The target is UPF0145 protein TT_C1581 from Thermus thermophilus: MGVMEILVSTLEAVPGYRVAQVLGVVKGSTVRSKHLGKDLLAGLRTLVGGELPEYTEMLQEAREVAEARMLEEARRLGAHAVLGVRYATASVMQGAAEILVYGTAVRLEPARER

The starting binder is a nanobody (VHH): EVQLLESGGGEVQPGGSLRLSCAASGFTISSYITSWYRQAPGKQREWVSTIFPGGITEYAESVKGRFTISRDNAKNTLYLQMSSLRAEDTAVYYCAKQEKPPLNPFITLYKMYWGQGTLVTVKP

Here is the predicted structure of the unmutated complex.
């Protein structure tokens, strides 16, 4: 049974390592539309406040999909890590949103002592 | 212990169909991102399809409309239904599981495990 590893960080460095090669920007995005019936229910809950579980579940799934897409790009490039990772959201249209994640795919090597 | 056991490979004619199975033990497949990969001789391992815990499925462009990923949670088994098979689909197919990241405030390590694979041969 095999294992493959990729390090992911919002930082631009990994302690104990240096960037040996920059492979490029990698990104993953997904666009999700809301179900019409769920939008109506969520609208009623907005009037009374509280958490909107249907929207929370949609956003969690969208983040997972976007992350998986970014990681697959990084794997294809032979990356050891994705650094400087950022998440962004944007409205595409009413009832739809994009979740974007991106970062810099790199190869790492052990750092020399400073 | 995590184990992934692929089966269902074999020889088929072009245009044929096969169903691959991946029996999982040591974890609940519906709680993890699980995928199929393939590797043709002398080529880099290639992503084929993914199913997410919430049931979302994704496919590589080269297999869309021909392959379907699914799972049976009661049997803890992942499937890949392949149809309209082509010579370029010949490869060893691997079932894969993505580990949930460990708790580290600065670095997340994404590990992926895969099994021994099952060979699919589409004769010319």
């Amino acid at each position: 049974m095999g294992v493959m590893e990729i390090l992911v960080s919002t930082l631009e460095a990994v302690p104990g390592y240096r960037v040996a090669q920059v492979l490029g920007v990698v990104k993953g995005s997904t666009v999700r539309s809301k179900h019409l019936g769920k939008d109506l229910l969520a609208g009623l809950r907005t009037l009374v406040g509280g958490e909107l579980p249907e929207y929370t579940e949609m956003l969690q799934e969208a983040r997972e999909v976007a992350e998986a897409r970014m990681l697959e790009e990084a794997r294809r490039l032979g990356a050891h890590a994705v650094l400087g990772v950022r998440y962004a959201t944007a409205s595409v249209m009413q009832g739809a949103a994009e979740i974007l994640v991106y970062g810099t795919a790199v190869r790492l090597e052990p750092a020399r002592e400073r | 212990e995590v184990q992934l056991l692929e089966s269902g490979g074999g020889e088929v004619q072009p245009g044929g169909s096969l169903r691959l199975s991946c029996a999982a033990s040591g974890f609940t497949i519906s709680s993890y991102i699980t995928s199929w990969y393939r590797q043709a001789p002398g080529k880099q391992r290639e992503w084929v399809s993914t199913i997410f815990p919430g049931g979302i499925t994704e496919y590589a462009e080269s297999v869309k409309g021909r392959f379907t990923i699914s799972r049976d949670n009661a049997k803890n088994t992942l499937y890949l239904q392949m149809s309209s098979l082509r010579a370029e689909d010949t490869a060893v197919y691997y079932c894969a599981k993505q580990e949930k990241p460990p708790l580290n405030p600065f670095i997340t390590l994404y590990k992926m495990y895969w099994g021994q694979g099952t060979l699919v041969t589409v004769k010319p």

The site has two parts. The binder's CDR3 and the adjoining Trp114 pair backbone to backbone with the target strand running from Gly2 to Ser9. CDR2 and several framework residues meet a target helix spanning Glu61 to Arg76, where Val65, Ala68 and Leu71 lie among charged side chains.

Every complex here is a model, so the binding outcomes drawn from them are predictions too. Numbering runs sequentially along each chain and follows no antibody scheme. All edits are to the binder, and each round is compared with the current lead.

## Round 1: G54N

Binder Gly54, in CDR2, only grazes target Glu61. Asparagine here is computed to be slightly unfavorable. It hydrogen-bonds to Glu61, but binder Phe52 and Ile56 each lose some helix packing, which may outweigh the new bond. The starting design remains the current lead.

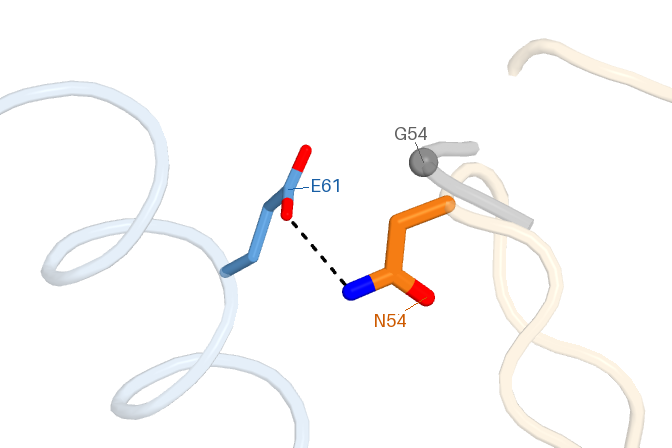
G54N beside target Glu61, with the old side chain in gray, the new one in orange and the target in blue. Throughout, dashed lines are the polar contacts of just the one model drawn; the text follows the consensus of the predictions, so the two can differ.

## Round 2: F52K

In CDR2, Phe52 rests on target Glu64, Val65 and Ala68. The edit is computed to be strongly unfavorable and is dropped. No reliable pose emerges, so the new contacts are unknown, but a charge probably suits this small nonpolar patch poorly.

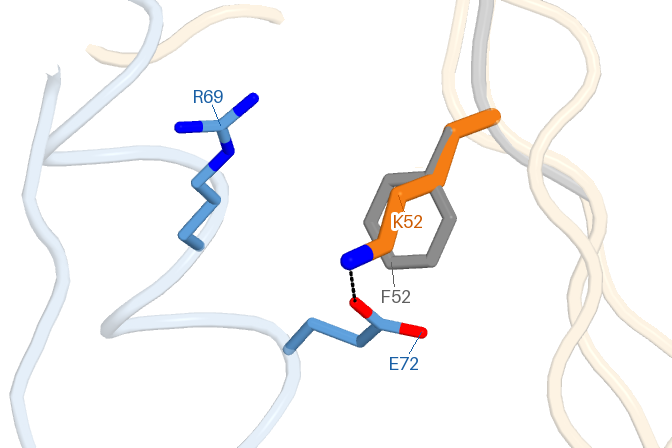
F52K near target Arg69 and Glu72, with the old binder overlaid on the new pose.

## Round 3: F52V/M112F

Binder Phe52 changes along with CDR3's Met112, which lies against target Arg75 and bonds to the backbone of target Met4. The pair is computed to be neutral and is not kept. Val52 hardly reaches the helix, while Phe112 keeps the backbone bond and contacts target Met4 and Leu71. A gain at one position may offset a loss at the other.

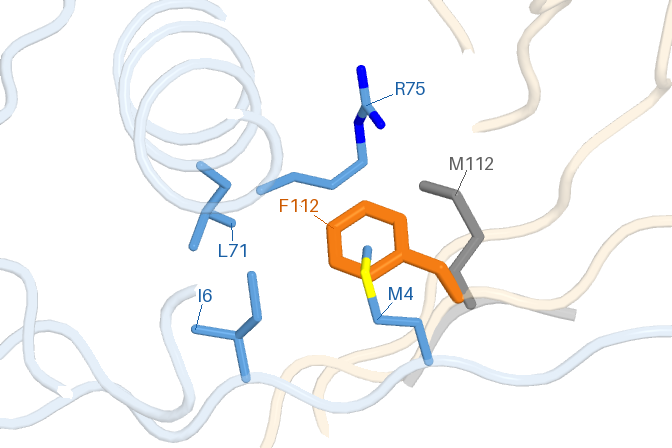
M112F among target Met4, Ile6, Leu71 and Arg75.

## Round 4: F52Y/E58W

Near Phe52's helix patch, binder Glu58 forms a salt bridge with target Arg69. Replacing both is computed to make little difference, so the current lead stands. Tyr52 moves to target Glu61, and Trp58 spreads across target Arg32, Met58, Glu61, Ala62 and Val65. That broad contact may compensate for the lost bridge and ring packing.

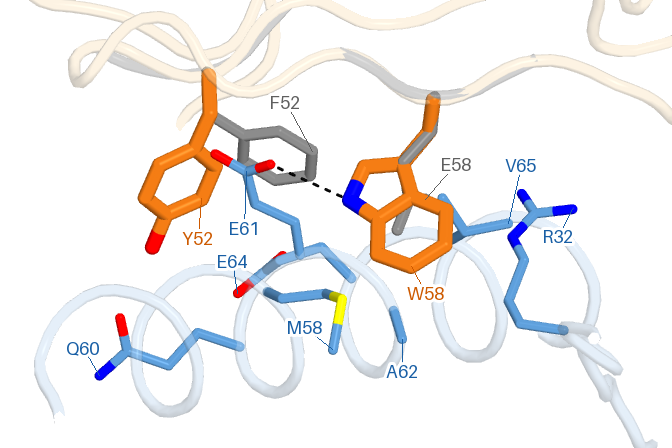
F52Y/E58W with target residues including Arg32, Met58, Glu61 and Val65, the old binder overlaid on the new pose.

## Round 5: P53R/M112L

CDR2's Pro53 just brushes target Glu64, and binder Met112 leans on target Arg75. Together the edits are computed to be strongly favorable, and this design becomes the current lead. Arg53 forms a salt bridge with Glu64, Leu112 keeps methionine's contacts, and binder Lys100 and Tyr110 now engage target Glu67. Either charge pairing or leucine's lower flexibility could help; this round cannot separate them.

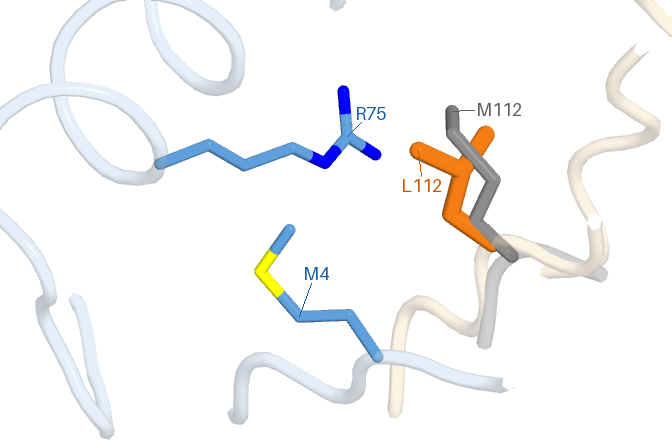
M112L beside target Met4 and Arg75.

## Round 6: I56K/L103S

Ile56 in CDR2 contacts target Glu61, while Leu103 in CDR3 scarcely meets target Leu7. The result is computed to be neutral, and neither edit is kept. Lys56 reaches target Val65 but sits near the like charge of target Arg69, perhaps cancelling any benefit. Ser103 makes no lasting contact.

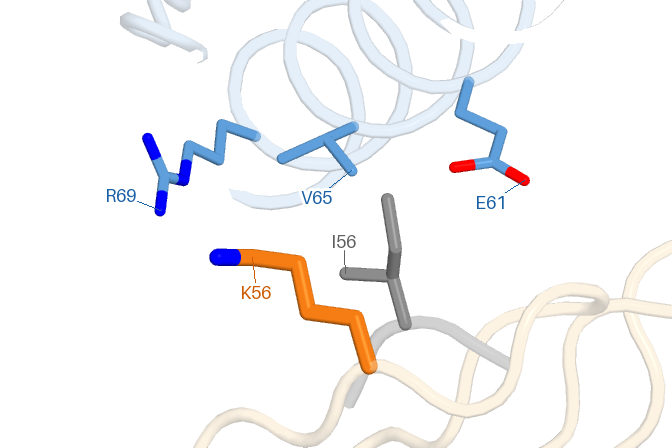
I56K with target Glu61, Val65 and Arg69.

## Round 7: F106H

CDR3's Phe106 lies on target Leu11, and its backbone bonds to target Ser9. Histidine is computed to be slightly unfavorable, leaving the current lead in place. Both contacts survive, so the small cost may reflect a more polar ring against leucine, or the loss of binder Lys100's bridge to target Glu67.

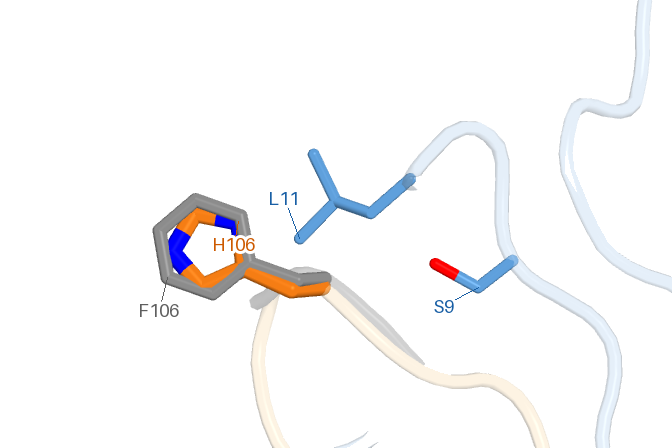
F106H next to target Ser9 and Leu11.

## Round 8: Y110F

Binder Tyr110, in CDR3, pairs with the backbone of target Ile6, touches target Val8 and Leu71, and hydrogen-bonds to target Glu67. Removing its hydroxyl is computed to be neutral, and tyrosine stays. Phe110 keeps the backbone pairing and settles against target Ile6, Leu71 and Arg75, suggesting the Glu67 bond is dispensable.

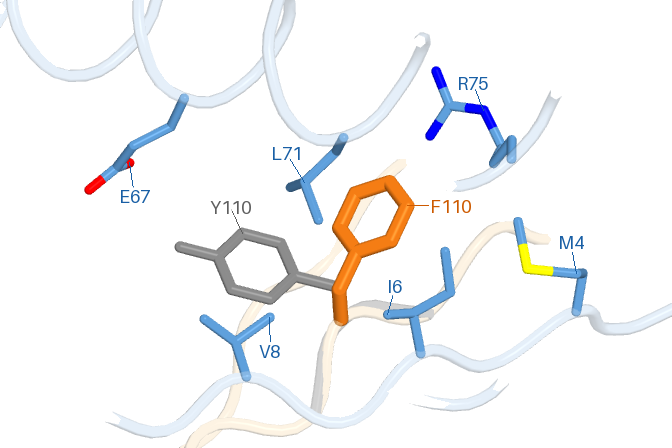
Y110F amid target Ile6, Val8, Glu67, Leu71 and Arg75.

## Round 9: I107L

CDR3's Ile107 touches target Leu7 and Val14. Its isomer is computed to perform about equally and is not adopted. Leu107 retains only the Leu7 contact, which may be the more important one.

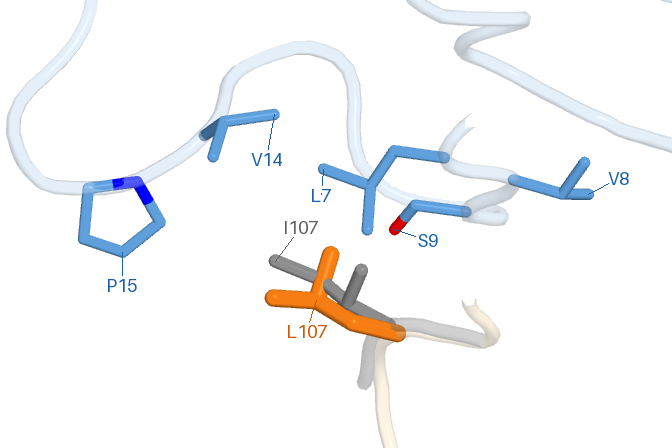
I107L near target Leu7, Val14 and Pro15.

## Round 10: R53P/F106H

Binder Arg53 bridges to target Glu64, and binder Phe106 covers target Leu11. This combination is computed to be neutral, so the current lead holds. Pro53 gives up the bridge, while His106 keeps the old contacts. Since this fares no worse than F106H alone, M112L probably supplies most of the gain in round 5.

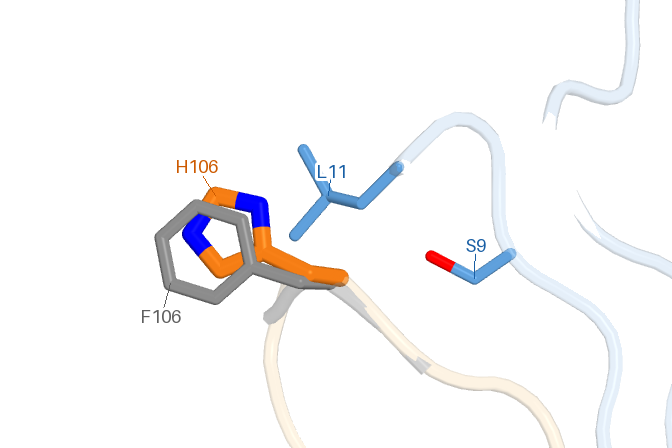
F106H with target Ser9 and Leu11.

## Round 11: Y110L

Binder Tyr110 spans from target Val8 on the strand to Leu71 on the helix. Leucine is computed to be neutral here and is not kept. It preserves the backbone bond and contacts target Ile6 and Leu71, so a nonpolar side chain seems sufficient without a ring.

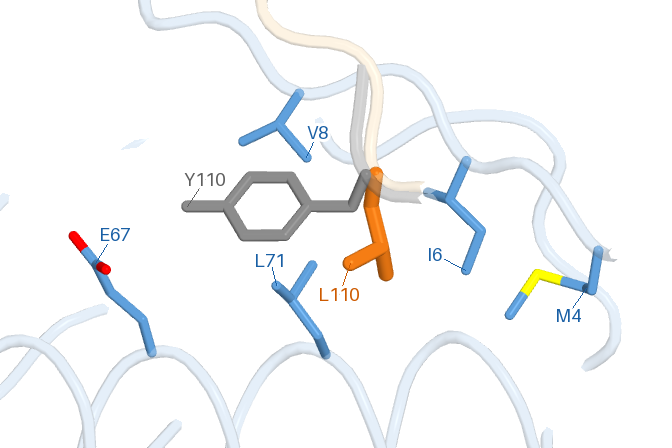
Y110L among target Met4, Ile6, Val8, Glu67 and Leu71.

## Round 12: F106H/L109S

In CDR3, Phe106 meets target Leu11, and Leu109 lies across target Glu5 and Leu7. The pair is computed to be unfavorable and is discarded. His106 keeps its contacts. Ser109 hydrogen-bonds to Glu5 but leaves Leu7, and binder Lys111 loses its salt bridge to Glu5. F106H alone costs only a little, so serine likely adds the rest.

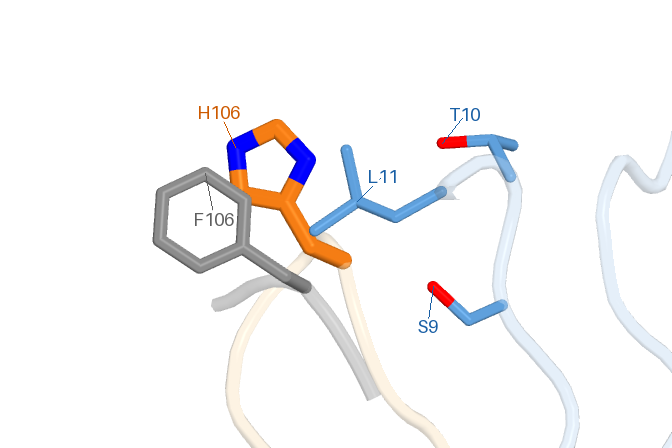
F106H alongside target Ser9, Thr10 and Leu11.

## Round 13: I56Y/K111H

Binder Ile56 touches target Glu61, and CDR3's Lys111 pairs its charge with target Glu5. These edits are computed to be slightly unfavorable and are set aside. Tyr56 rests on target Val65, while His111 touches target Val3 and hydrogen-bonds to Glu5. Trading a salt bridge for that bond may explain the dip, though neither edit is tested alone.

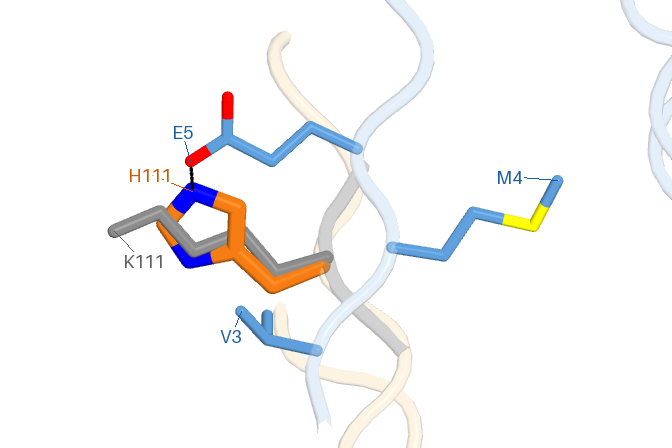
K111H by target Val3, Met4 and Glu5.

## Round 14: E58D/F106H

Binder Glu58 bridges to target Arg69, and binder Phe106 sits on target Leu11. The double edit is computed to be favorable, and both changes enter the current lead. Asp58 and His106 keep the same partners, so the contacts offer no clear explanation. Given round 7, the benefit more likely comes from aspartate, whose shorter chain may hold the bridge with less freedom to lose.

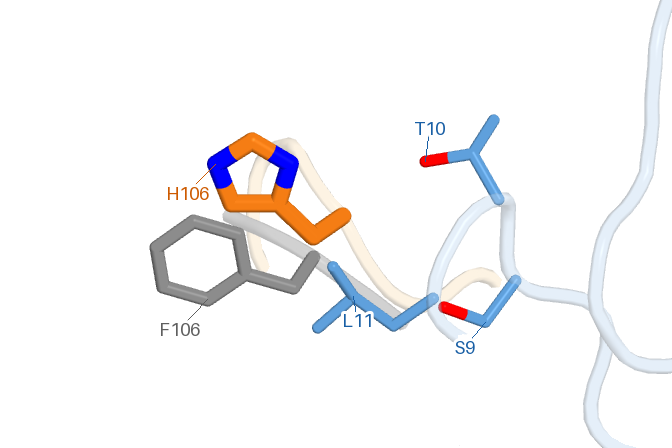
F106H facing target Ser9, Thr10 and Leu11.

## Round 15: F52M/Y110Q

Binder Phe52 covers target Glu64, Val65 and Ala68, while binder Tyr110 contacts target Val8 and Leu71. Changing both is computed to be unfavorable, so the rings stay. Met52 loses Glu64, and Gln110 loses Val8 while keeping its backbone bond. Position 110 tolerates phenylalanine and leucine, making glutamine's polarity a plausible cause, but methionine may contribute.

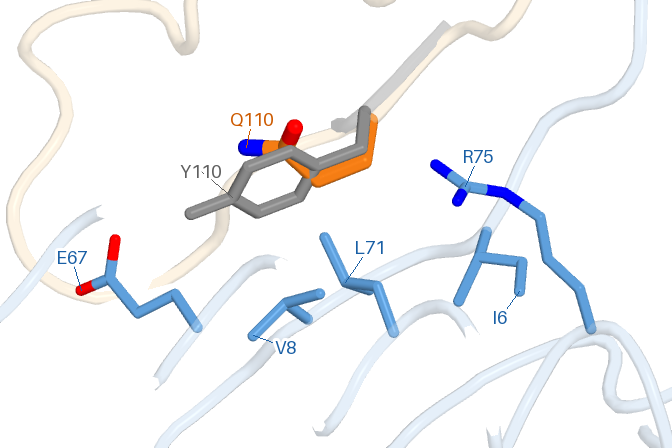
Y110Q with target Ile6, Val8, Glu67, Leu71 and Arg75.

## Round 16: L109W

Binder Leu109 sits over target Glu5 and Leu7. Tryptophan is computed to be unfavorable and is dropped. It adds contact with target Ile6, but binder His106 loses its backbone bond to target Ser9, and binder Lys100 approaches the like charge of target Arg63. The bulky ring may push the loop out of position.

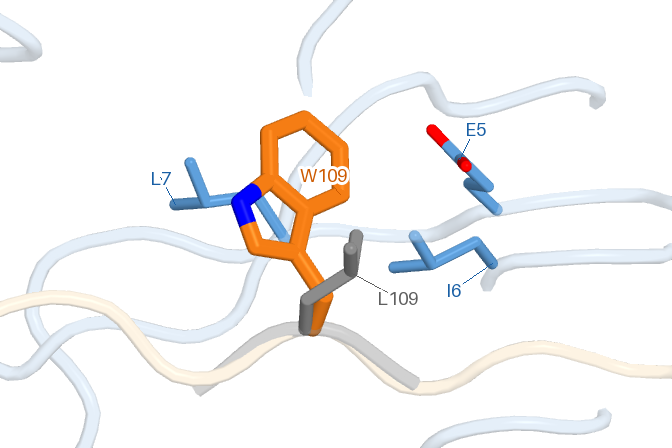
L109W against target Glu5, Ile6 and Leu7.

## Round 17: P101I

Pro101, in CDR3, has no consistent contact with the target. Isoleucine is computed to be favorable and joins the current lead. It has no consistent contact either, so the interface does not explain the gain. Removing proline's backbone constraint might let the loop settle more easily.

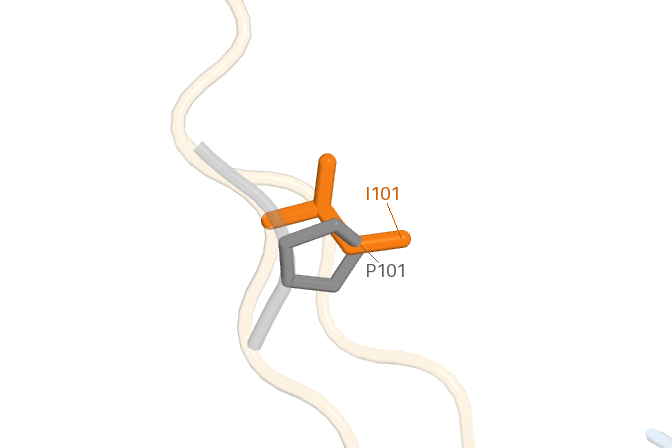
P101I, with no target residue near enough to be drawn.

## Round 18: Q98Y/I107M

In CDR3, Gln98 hydrogen-bonds to target Arg75, and Ile107 touches target Leu7 and Val14. The outcome is computed to be neutral, and neither edit is retained. Tyr98 loses the bond and only skims target Glu72, while Met107 keeps both contacts. New bonds from binder Arg45 to target Met1 and Arg75 may compensate.

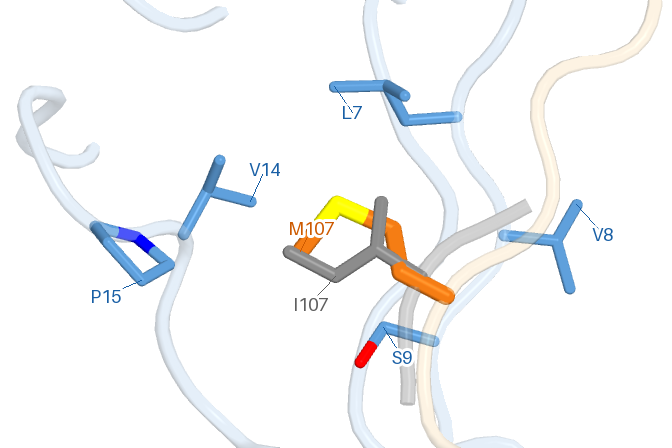
I107M near target Leu7, Val14 and Pro15.

## Round 19: Q98E/K100N

Binder Gln98 bonds to target Arg75, and binder Lys100 now only grazes target Glu67. This pair is computed to be neutral, leaving the current lead unchanged. Glu98 forms a salt bridge with Arg75, and Asn100 makes no stable contact. The cost of stripping water from the charges may offset the new bridge.

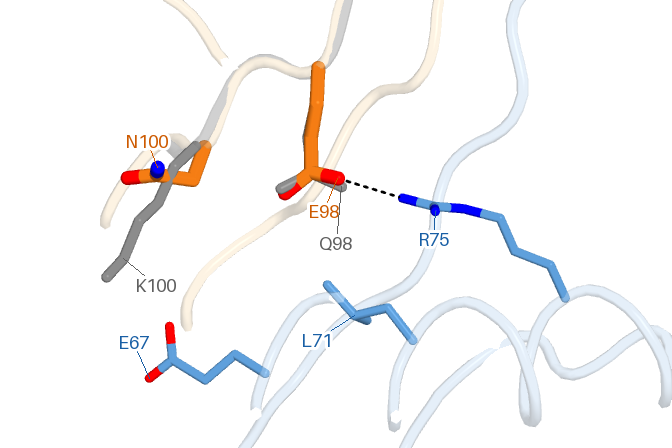
Q98E/K100N with target Glu67, Leu71 and Arg75.

## The resulting design

The best design overall comes from round 17 and carries P53R/E58D/P101I/F106H/M112L. Relative to the start, it is computed to be strongly favorable.

Its sequence: EVQLLESGGGEVQPGGSLRLSCAASGFTISSYITSWYRQAPGKQREWVSTIFRGGITDYAESVKGRFTISRDNAKNTLYLQMSSLRAEDTAVYYCAKQEKIPLNPHITLYKLYWGQGTLVTVKP

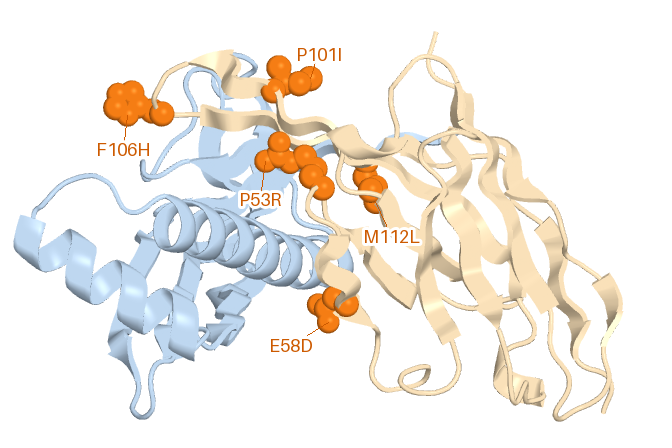
The whole final complex, with the target in pale blue, the binder in pale orange and side chains that differ from the start as orange spheres.

The predictions favor a binder that pairs with the target's N-terminal strand through the backbones of binder positions 108, 110, 112 and 114. Along that stretch, they favor a medium-sized hydrophobe at 109, a ring or leucine at 110, and probably lysine at 111 and leucine at 112. Position 107 accepts several nonpolar side chains, and isoleucine is preferred to proline at 101, away from direct contact.

Against the helix, the models favor keeping Phe52 over target Val65 and Ala68, with a short acid at binder position 58 facing target Arg69. Framework Tyr37 and Trp47 rest on target Glu72 in the best design but are never edited. Added salt bridges from binder positions 53 and 98 appear to offer little.

The predictions argue most strongly against lysine at 52. They also disfavor tryptophan at 109, and probably serine there and glutamine at 110. An extra hydrogen bond or a larger side chain is not expected to help if it disturbs the existing packing or backbone bonds.